Student: The target is the Rae1 protein homolog, with this sequence: MHTGPVLDVCWSDDGSKVFTASCDKTTKMWDLNSNQTIQIAQHEDPIRTIHWIKAPNYSCVMTDSLDKTLKFWDTSSPNPMMTSRVNLL

The starting nanobody is: DVQLQESGGGLVQAGGSLRLSCAASGSITSDMIMGWWRQAPGKEREFVARIKIDGDTRLADSVKGRFTISIDSAENTLALQMNRLKPEDTAVYYCFAQEDGLYWGQGTQVTVSS

Backbone model:
């Protein structure tokens, strides 16, 4: 459960997972098949947008935060891990 | 808690239109994100569209240009306008709400005949 408003949501392409971006500076993964919720992202400031990205050989979630970074989280394992970070300004 | 009631489903010929509605009640806030997902028998859940209270929308690529999502905040009702329907749009359509949790209703059947 988030401790601040949810600002964006995205779904995995197979519909099994929902990802939420929050003012509480976190993203949670909501696994609809197991009913488990896992925090997968942490930023220094609120996360305003979230996108599911699917490529032929991998999938990830991109989080865009007011901390002026984009972070990418590999979702191919049960516990997604950050794979890259882009500083915007 | 949020309670959701879908309506407006039915049988329609390919190329036709339907308008789905979703009435929301319970602990509703201005922060709530609403949308639609669908599921056909034997298939996975498929995201269709979501809308934020500020009017920002996102639609699945499979429905862009054909479906429009809107919300009437005065009546707490969500709508999905579905145009140029195809047989592959046949599914049970669920509205969802994301607040302190993820909620959805009982669904409404949409059947598109060729």
């Amino acid at each position: 459960m988030h401790t601040g408003p949810v600002l964006d949501v995205c779904w995995s392409d197979d519909g099994s997972k929902v990802f939420t971006a929050s003012c509480d500076k976190t993203t949670k993964m909501w696994d609809l098949n197991s009913n488990q919720t896992i925090q997968i992202a942490q930023h220094e400031d609120p996360i305003r947008t979230i996108h599911w990205i699917k490529a032929p050989n991998y999938s990830c979630v991109m989080t865009d935060s007011l901390d002026k970074t984009l972070k990418f989280w590999d979702t191919s394992s049960p516990n997604p891990m950050m794979t890259s970070r882009v500083n915007l300004l | 808690d949020v309670q959701l009631q879908e309506s407006g489903g039915g049988l329609v010929q390919a190329g036709g239109s339907l308008r789905l509605s979703c009435a929301a009640s319970g602990s509703i806030t201005s922060d709530m994100i609403m949308g639609w997902w669908r599921q056909a028998p034997g298939k996975e859940r498929e995201f269709v569209a979501r809308i934020k209270i500020d009017g920002d929308t996102r639609l699945a690529d499979s429905v862009k240009g054909r479906f429009t999502i809107s919300i009437d905040s005065a009546e707490n009702t969500l709508a999905l306008q579905m145009n140029r329907l195809k047989p592959e749009d046949t599914a049970v359509y669920y509205c969802f709400a994301q607040e302190d949790g993820l909620y959805w209703g009982q669904g409404t059947q949409v059947t598109v005949s060729s």

Tutor: All structures and binding effects discussed here are computed predictions, not laboratory measurements.

Student: Numbering sequentially along each chain, does the binder candidate Ile33Gly+Phe96Tyr strengthen, weaken or preserve binding?

Tutor: It weakens it greatly, by this prediction, and no reliable binding position emerges. In the starting binder, Ile33 in CDR1 rests on the target's Val6, Leu7 and Asp8, while Phe96 in CDR3 meets the target's Trp11. Glycine removes a nonpolar side chain and tyrosine adds a hydroxyl, so either could disturb this packing.

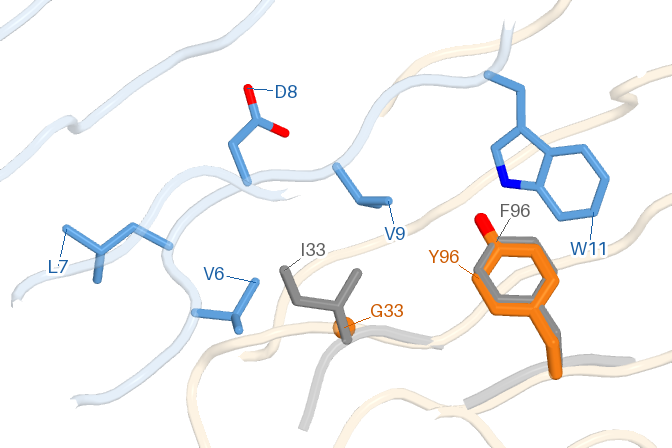
Ile33Gly+Phe96Tyr overlaid on the earlier pose, with old side chains in gray, new ones in orange, and target Val6, Leu7, Asp8, Val9 and Trp11 in blue. Throughout, dashed lines are the polar contacts of just the one model drawn; the text follows the consensus of the predictions, so the two can differ.

Student: Summarise the binding consequence of Glu99Pro.

Tutor: Predicted binding is essentially unaltered. The binder's Glu99 in CDR3 only grazes target Val6. With proline, their backbones form a hydrogen bond, as do those of binder Asp100 and target His2, but binder Asp31 loses contact with target Pro5. These changes may cancel out, and the starting design remains the running best.

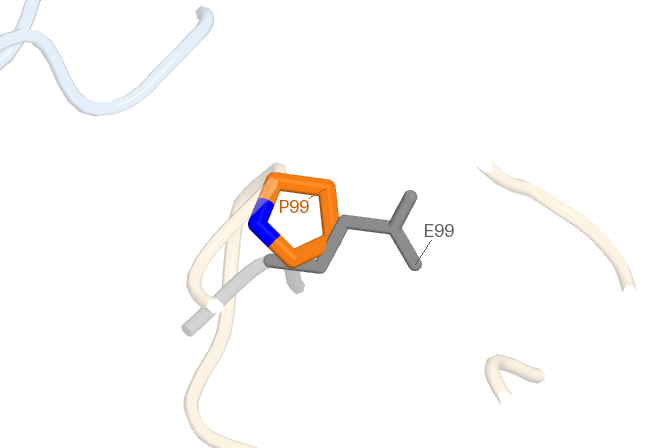
Glu99Pro, with no target residue near enough to be drawn.

Student: After Lys52Thr, does binding go down?

Tutor: No, it is predicted to go up, and this candidate becomes the running best. The binder's Lys52 in CDR2 forms a salt bridge with target Asp8 and a hydrogen bond to the backbone of target Leu7. Threonine hardly reaches either, while binder Phe96 gains contact with target Val9. The binder's Arg50 and Arg58 already pair with that aspartate, so perhaps another positive charge crowds the site.

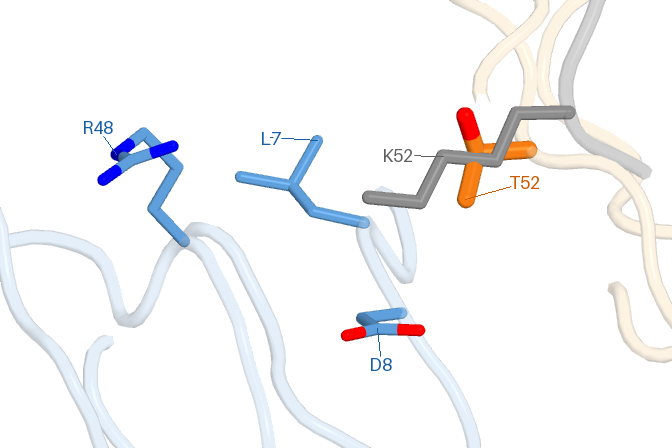
Lys52Thr beside target Leu7, Asp8 and Arg48.

Student: Does Asp31Asn+Arg58Leu compromise recognition of the target?

Tutor: Yes, predicted recognition is severely compromised, leaving no convincing complex. The binder's Asp31 in CDR1 lies against target Pro5. Its Arg58 in CDR2 makes a salt bridge to target Asp8 and a hydrogen bond to the backbone of target Ile50. Leucine's side chain can do neither, although this pair alone cannot assign the blame.

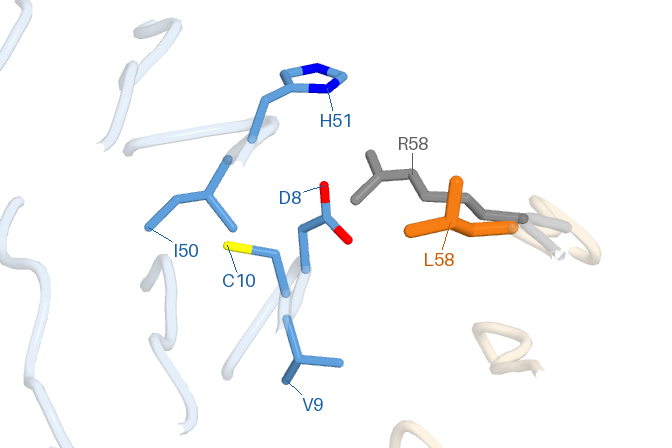
Arg58Leu overlaid on the earlier pose, near target Asp8, Val9 and Ile50.

Student: I need a binder at least as good as the running best. Does Gly101Val+Leu102Tyr clear that bar?

Tutor: No, it is predicted to fall far short, and its placement is uncertain. In the binder's CDR3, Gly101 brushes target Trp30 and Leu102 sits against target Val18. Both substitutions add bulk, and valine also restricts the backbone, so either might stop the loop from fitting.

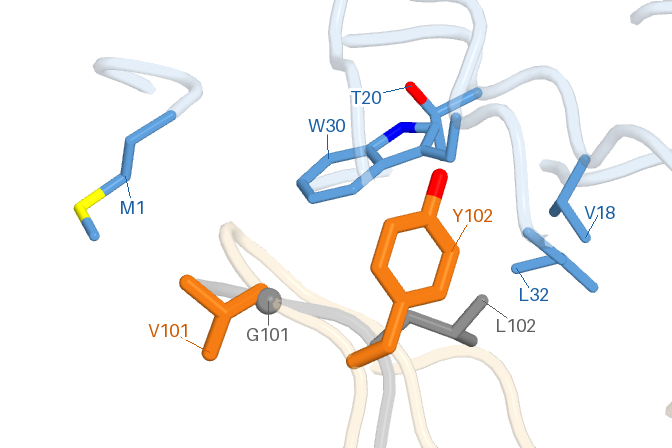
Gly101Val+Leu102Tyr overlaid on the earlier pose, near target Val18, Trp30 and Leu32.

Student: Is Asp100Asn likely to harm binding?

Tutor: No, it is expected to be neutral. The binder's Asp100 in CDR3 skims target Met1 and Trp30, whereas asparagine settles against that methionine. Neither the charge nor the closer contact seems to matter much, and the substitution is not kept.

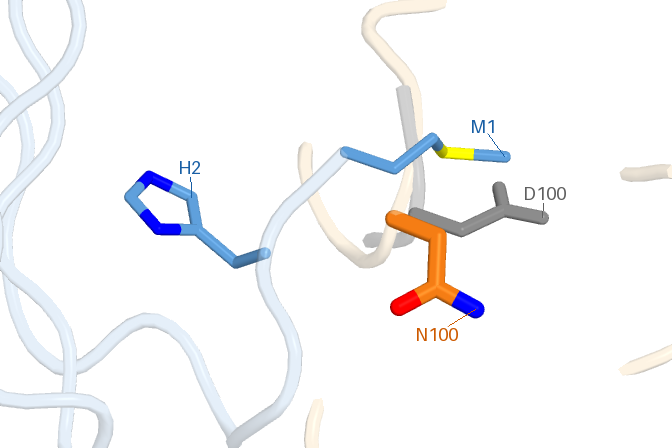
Asp100Asn beside target Met1 and His2.

Student: What is your best estimate for Arg58Leu alone: stronger, weaker or preserved binding?

Tutor: Much weaker, as computed, with no dependable docking. This isolates one half of the earlier pair: replacing the binder's arginine is enough to do the damage. The likely reason is that a shorter, nonpolar side chain offers nothing to the charge of target Asp8 or the backbone of target Ile50.

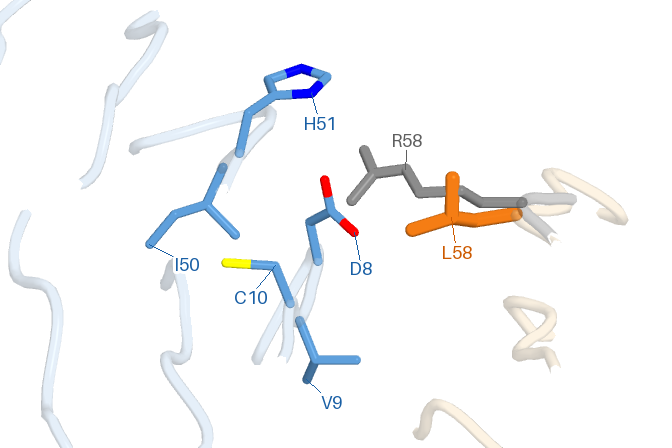
Arg58Leu overlaid on the earlier pose, near target Asp8, Ile50 and His51.

Student: Sum up what Arg50Thr does to binding.

Tutor: Predicted binding is sharply reduced, and the binder finds no clear position. Its Arg50 in CDR2 forms a salt bridge with target Asp8 and leans on target Val9. Threonine is uncharged and probably too short to take over. Apparently neither arginine around that aspartate can cover for the other.

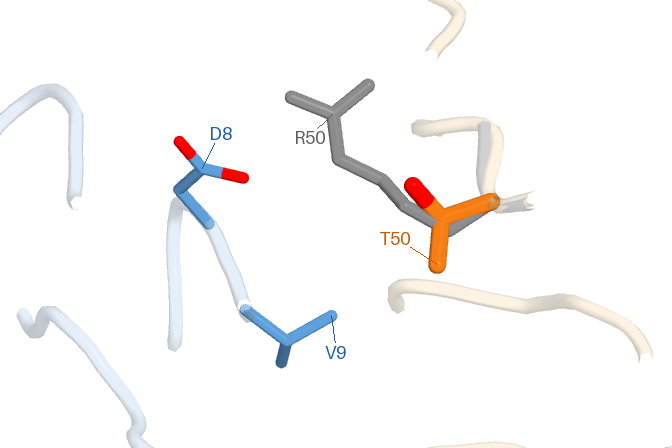
Arg50Thr overlaid on the earlier pose, near target Asp8 and Val9.

Student: Does binding drop after Ile53Ala+Arg58Lys?

Tutor: Yes, it drops in the prediction. In the binder's CDR2, Ile53 has only a glancing contact with target Leu7, and alanine has no consistent partner. Binder Lys58 keeps the positive charge but loses the salt bridge and backbone hydrogen bond, merely brushing target Ile50 and His51. Arginine's broad guanidinium group may be needed to reach both partners, though the alanine could also contribute.

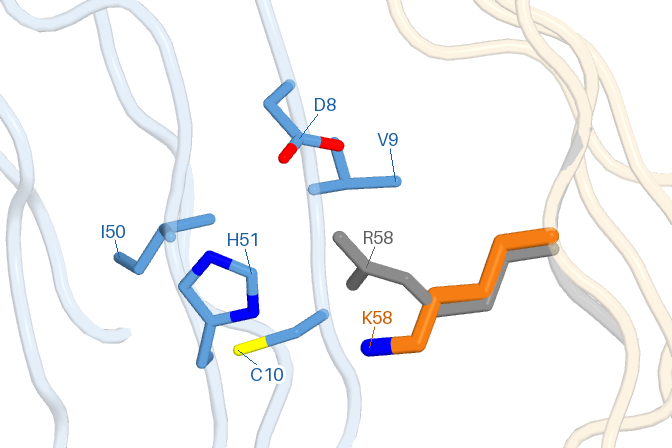
Arg58Lys beside target Asp8, Ile50 and His51.

Student: Is recognition of the target compromised by Asp31Phe?

Tutor: Yes, heavily so in the prediction, which yields no trustworthy arrangement. The binder's Asp31 touches target Pro5, and aromatic rings often stack well on proline. Here the ring may be too bulky, or CDR1 may need a small polar residue, but the contacts do not settle it.

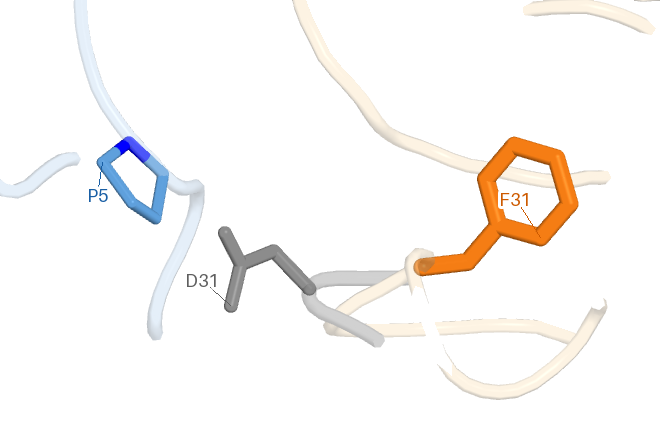
Asp31Phe beside target Pro5.

Student: Does Thr52Lys+Arg58Ile at least match the running best?

Tutor: No, its predicted binding falls well short, without a well-defined complex. The candidate restores the binder's original Lys52, which was less favorable before, and removes the arginine that engages target Asp8 and Ile50. A positive charge at position 52 does not appear to replace the one at 58.

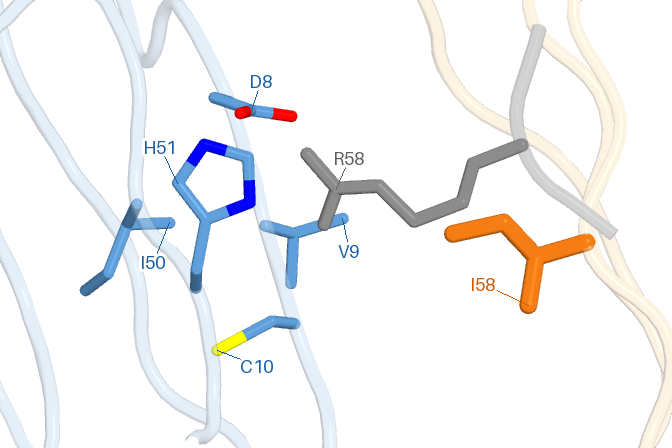
Arg58Ile beside target Asp8, Val9 and Ile50.

Student: Is Arg50Ile+Asp100Ile likely to be harmful?

Tutor: Yes, it is predicted to be very harmful, and no bound position is credible. Isoleucine cannot reproduce the salt bridge from binder Arg50 to target Asp8, whereas binder Asp100 has only faint contacts to lose. Given Arg50Thr, the missing arginine is the likelier cause, but the effects are not separated here.

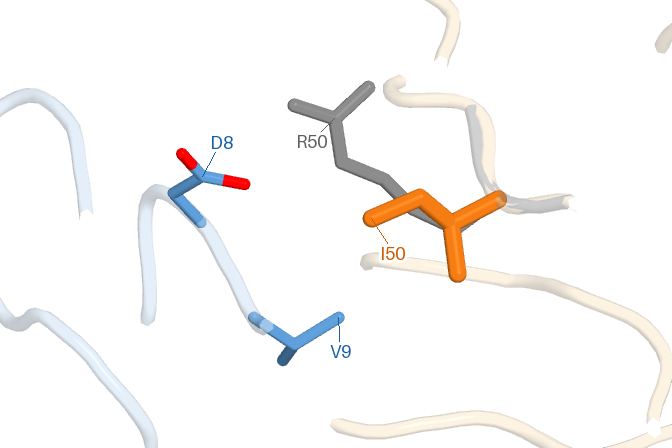
Arg50Ile overlaid on the earlier pose, near target Asp8 and Val9.

Student: Would you estimate that Gln98Ile strengthens, weakens or preserves binding?

Tutor: It strengthens it, by this prediction, and joins Lys52Thr in the running best. The binder's Gln98 in CDR3 lies against target Val6, Val9, Thr20 and Trp30. Isoleucine keeps all but the tryptophan, and binder Ile33 loses a contact with target Val9. The gain plausibly comes from better chemistry: a hydrocarbon side chain suits this largely nonpolar patch more than an amide that must give up water.

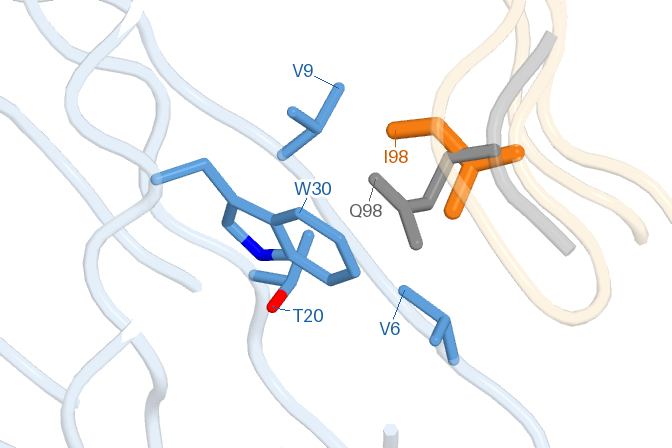
Gln98Ile beside target Val6, Val9, Thr20 and Trp30.

Student: Summarise the effect of Ile33Leu+Glu99Pro on binding.

Tutor: Predicted binding is enhanced, and both substitutions are carried forward. Binder residue 33 shifts from target Val6, Leu7 and Asp8 to Asp8 and Val9. Binder Pro99 lightly touches target Gly4 and Val6, where glutamate had no stable contact. Binder Arg58 gains a hydrogen bond to the backbone of target Val9, and the backbones of binder Asp100 and target His2 pair up. Proline may steady CDR3, but it was neutral alone in the starting design, so neither substitution can take sole credit.

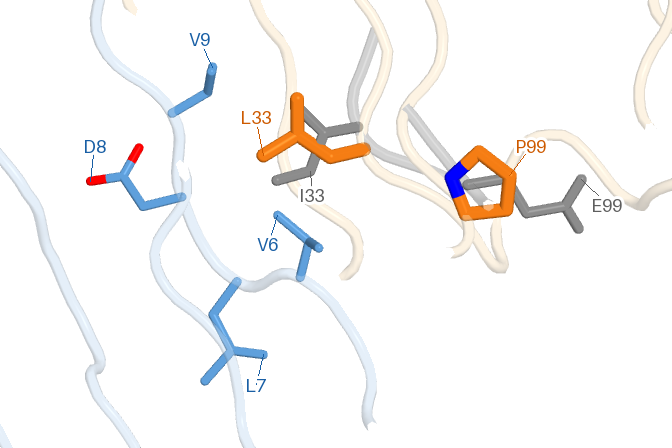
Ile33Leu+Glu99Pro beside target Val6, Leu7, Asp8 and Val9.

Student: With Asp100Gly, does binding go down?

Tutor: No, modelled binding stays about level, and the running best keeps aspartate. Either residue at binder position 100 makes the same hydrogen bond to target His2. That bond joins backbone to backbone, which probably explains why the side chain is dispensable.

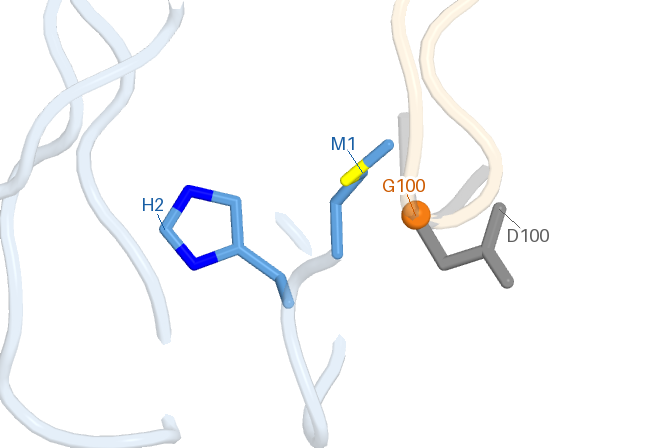
Asp100Gly beside target Met1 and His2.

Student: Does Ile98Leu+Leu102Tyr compromise recognition?

Tutor: Yes, predicted recognition suffers greatly. Binder residue 98 still meets target Val6, Val9 and Thr20, while binder residue 102 keeps target Val18 and Trp30 and adds Leu32. The contacts therefore do not explain the loss. Leu102Tyr has now appeared in two poor candidates, which suggests the ring fits badly, but in both it has a partner substitution.

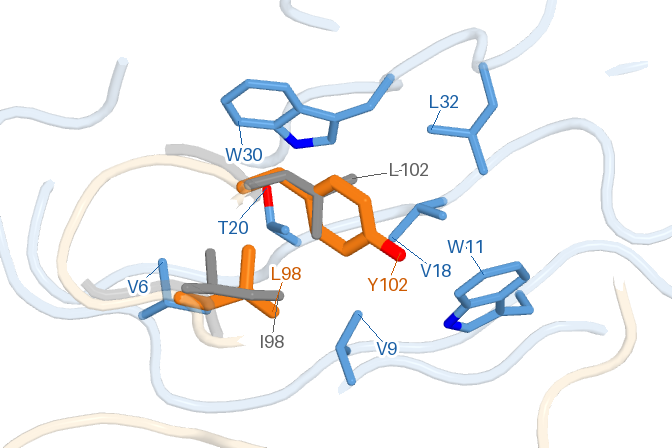
Ile98Leu+Leu102Tyr beside target Val6, Val9, Val18, Thr20, Trp30 and Leu32.

Student: If the running best is the bar, does Arg58Tyr clear it?

Tutor: No, it is predicted to fall short. The binder's Arg58 now links target Asp8 with the backbones of target Val9 and Ile50, while tyrosine makes no lasting contact. Tyrosine can donate a hydrogen bond, but its neutral, rigid ring seems unable to rebuild that network.

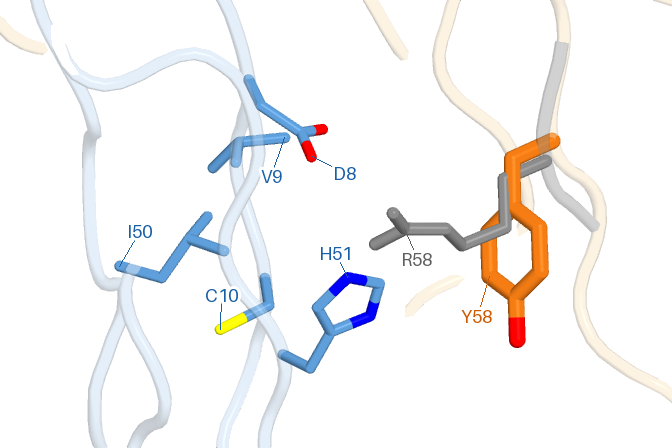
Arg58Tyr beside target Asp8, Val9 and Ile50.

Student: Is Phe96Leu+Asp100Tyr likely to hurt binding?

Tutor: Yes, the expected harm is large. The binder's Phe96 presses against target Val9 and Trp11, and leucine holds neither. Binder Tyr100 keeps the backbone bond to target His2 and spreads along target Met1 through Pro5. In the framework, Arg45 loses its contacts with target Gly15 and Asn33, and Glu44 is no longer near the like charge of target Asp14. Gains at the edge seemingly cannot repay losses at the center, though neither substitution is isolated.

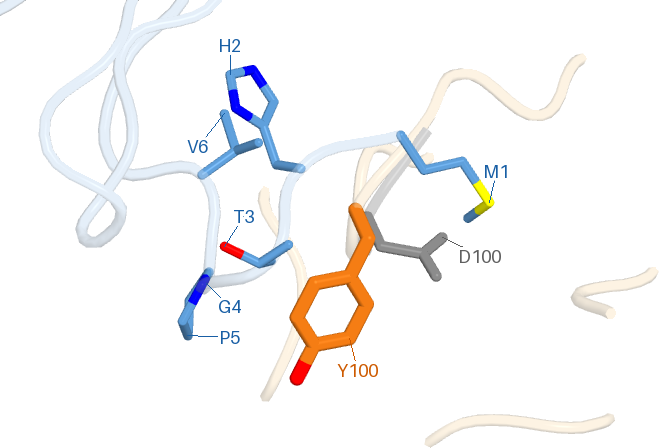
Asp100Tyr beside target Met1, His2, Thr3, Gly4 and Pro5.

Student: By your estimate, does Gly101Ala strengthen, weaken or preserve binding?

Tutor: It preserves it, as modelled. The binder's Gly101 scarcely reaches target Met1 and Trp30, while alanine rests on that tryptophan. There seems to be room for a methyl group but little benefit, so glycine stays.

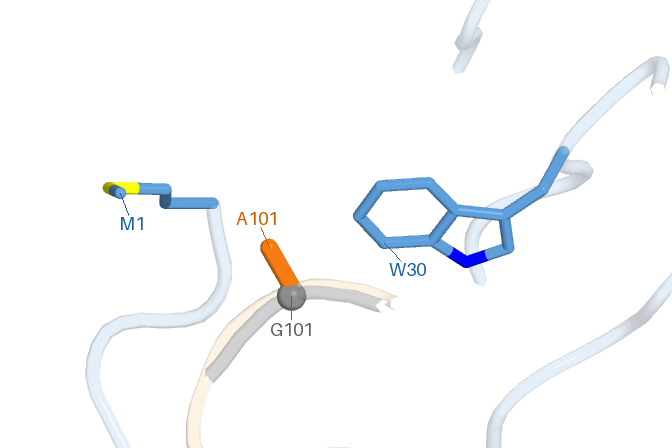
Gly101Ala beside target Met1 and Trp30.

Student: Which design is best overall?

Tutor: The one carrying Ile33Leu+Lys52Thr+Gln98Ile+Glu99Pro. It is predicted to bind far better than the starting nanobody, with a confidently modelled interface. Its sequence is: DVQLQESGGGLVQAGGSLRLSCAASGSITSDMLMGWWRQAPGKEREFVARITIDGDTRLADSVKGRFTISIDSAENTLALQMNRLKPEDTAVYYCFAIPDGLYWGQGTQVTVSS

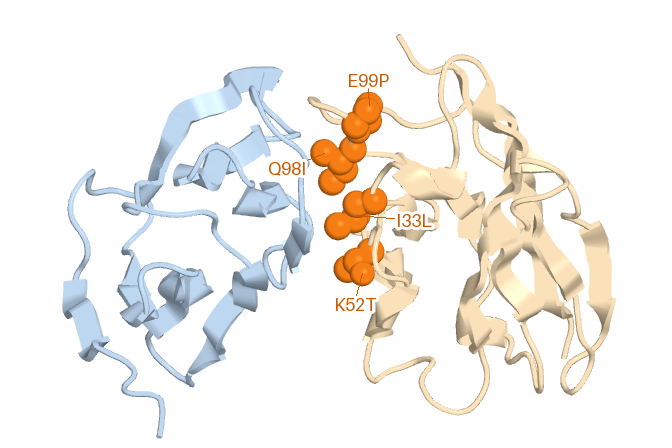
The whole final complex, with the target in pale blue, the binder in pale orange and the side chains that differ from the start as orange spheres.

Student: What does this target want from a binder?

Tutor: The predictions favor arginines at binder positions 50 and 58, both paired with target Asp8, with the latter also bonding to the target's backbone. Beside them, at position 52, threonine does better than lysine.

They also favor nonpolar side chains over the target's hydrophobic surface: binder Phe96 on target Val9 and Trp11, binder Ile98 on target Val6, Val9 and Thr20, and binder Leu102 on target Val18 and Trp30. The binder's Leu33 and Pro99 help as a pair. Its framework residues Trp37, Arg45, Phe47 and Trp104 cover the area around target Trp11 and Leu32, although no candidate tests them.

Binder position 100 tolerates asparagine or glycine, and 101 tolerates alanine. The predictions argue against replacing either CDR2 arginine or putting phenylalanine at 31. On the evidence of paired substitutions only, they also discourage glycine at 33, replacing Phe96, and bulkier side chains at 101 and 102 together.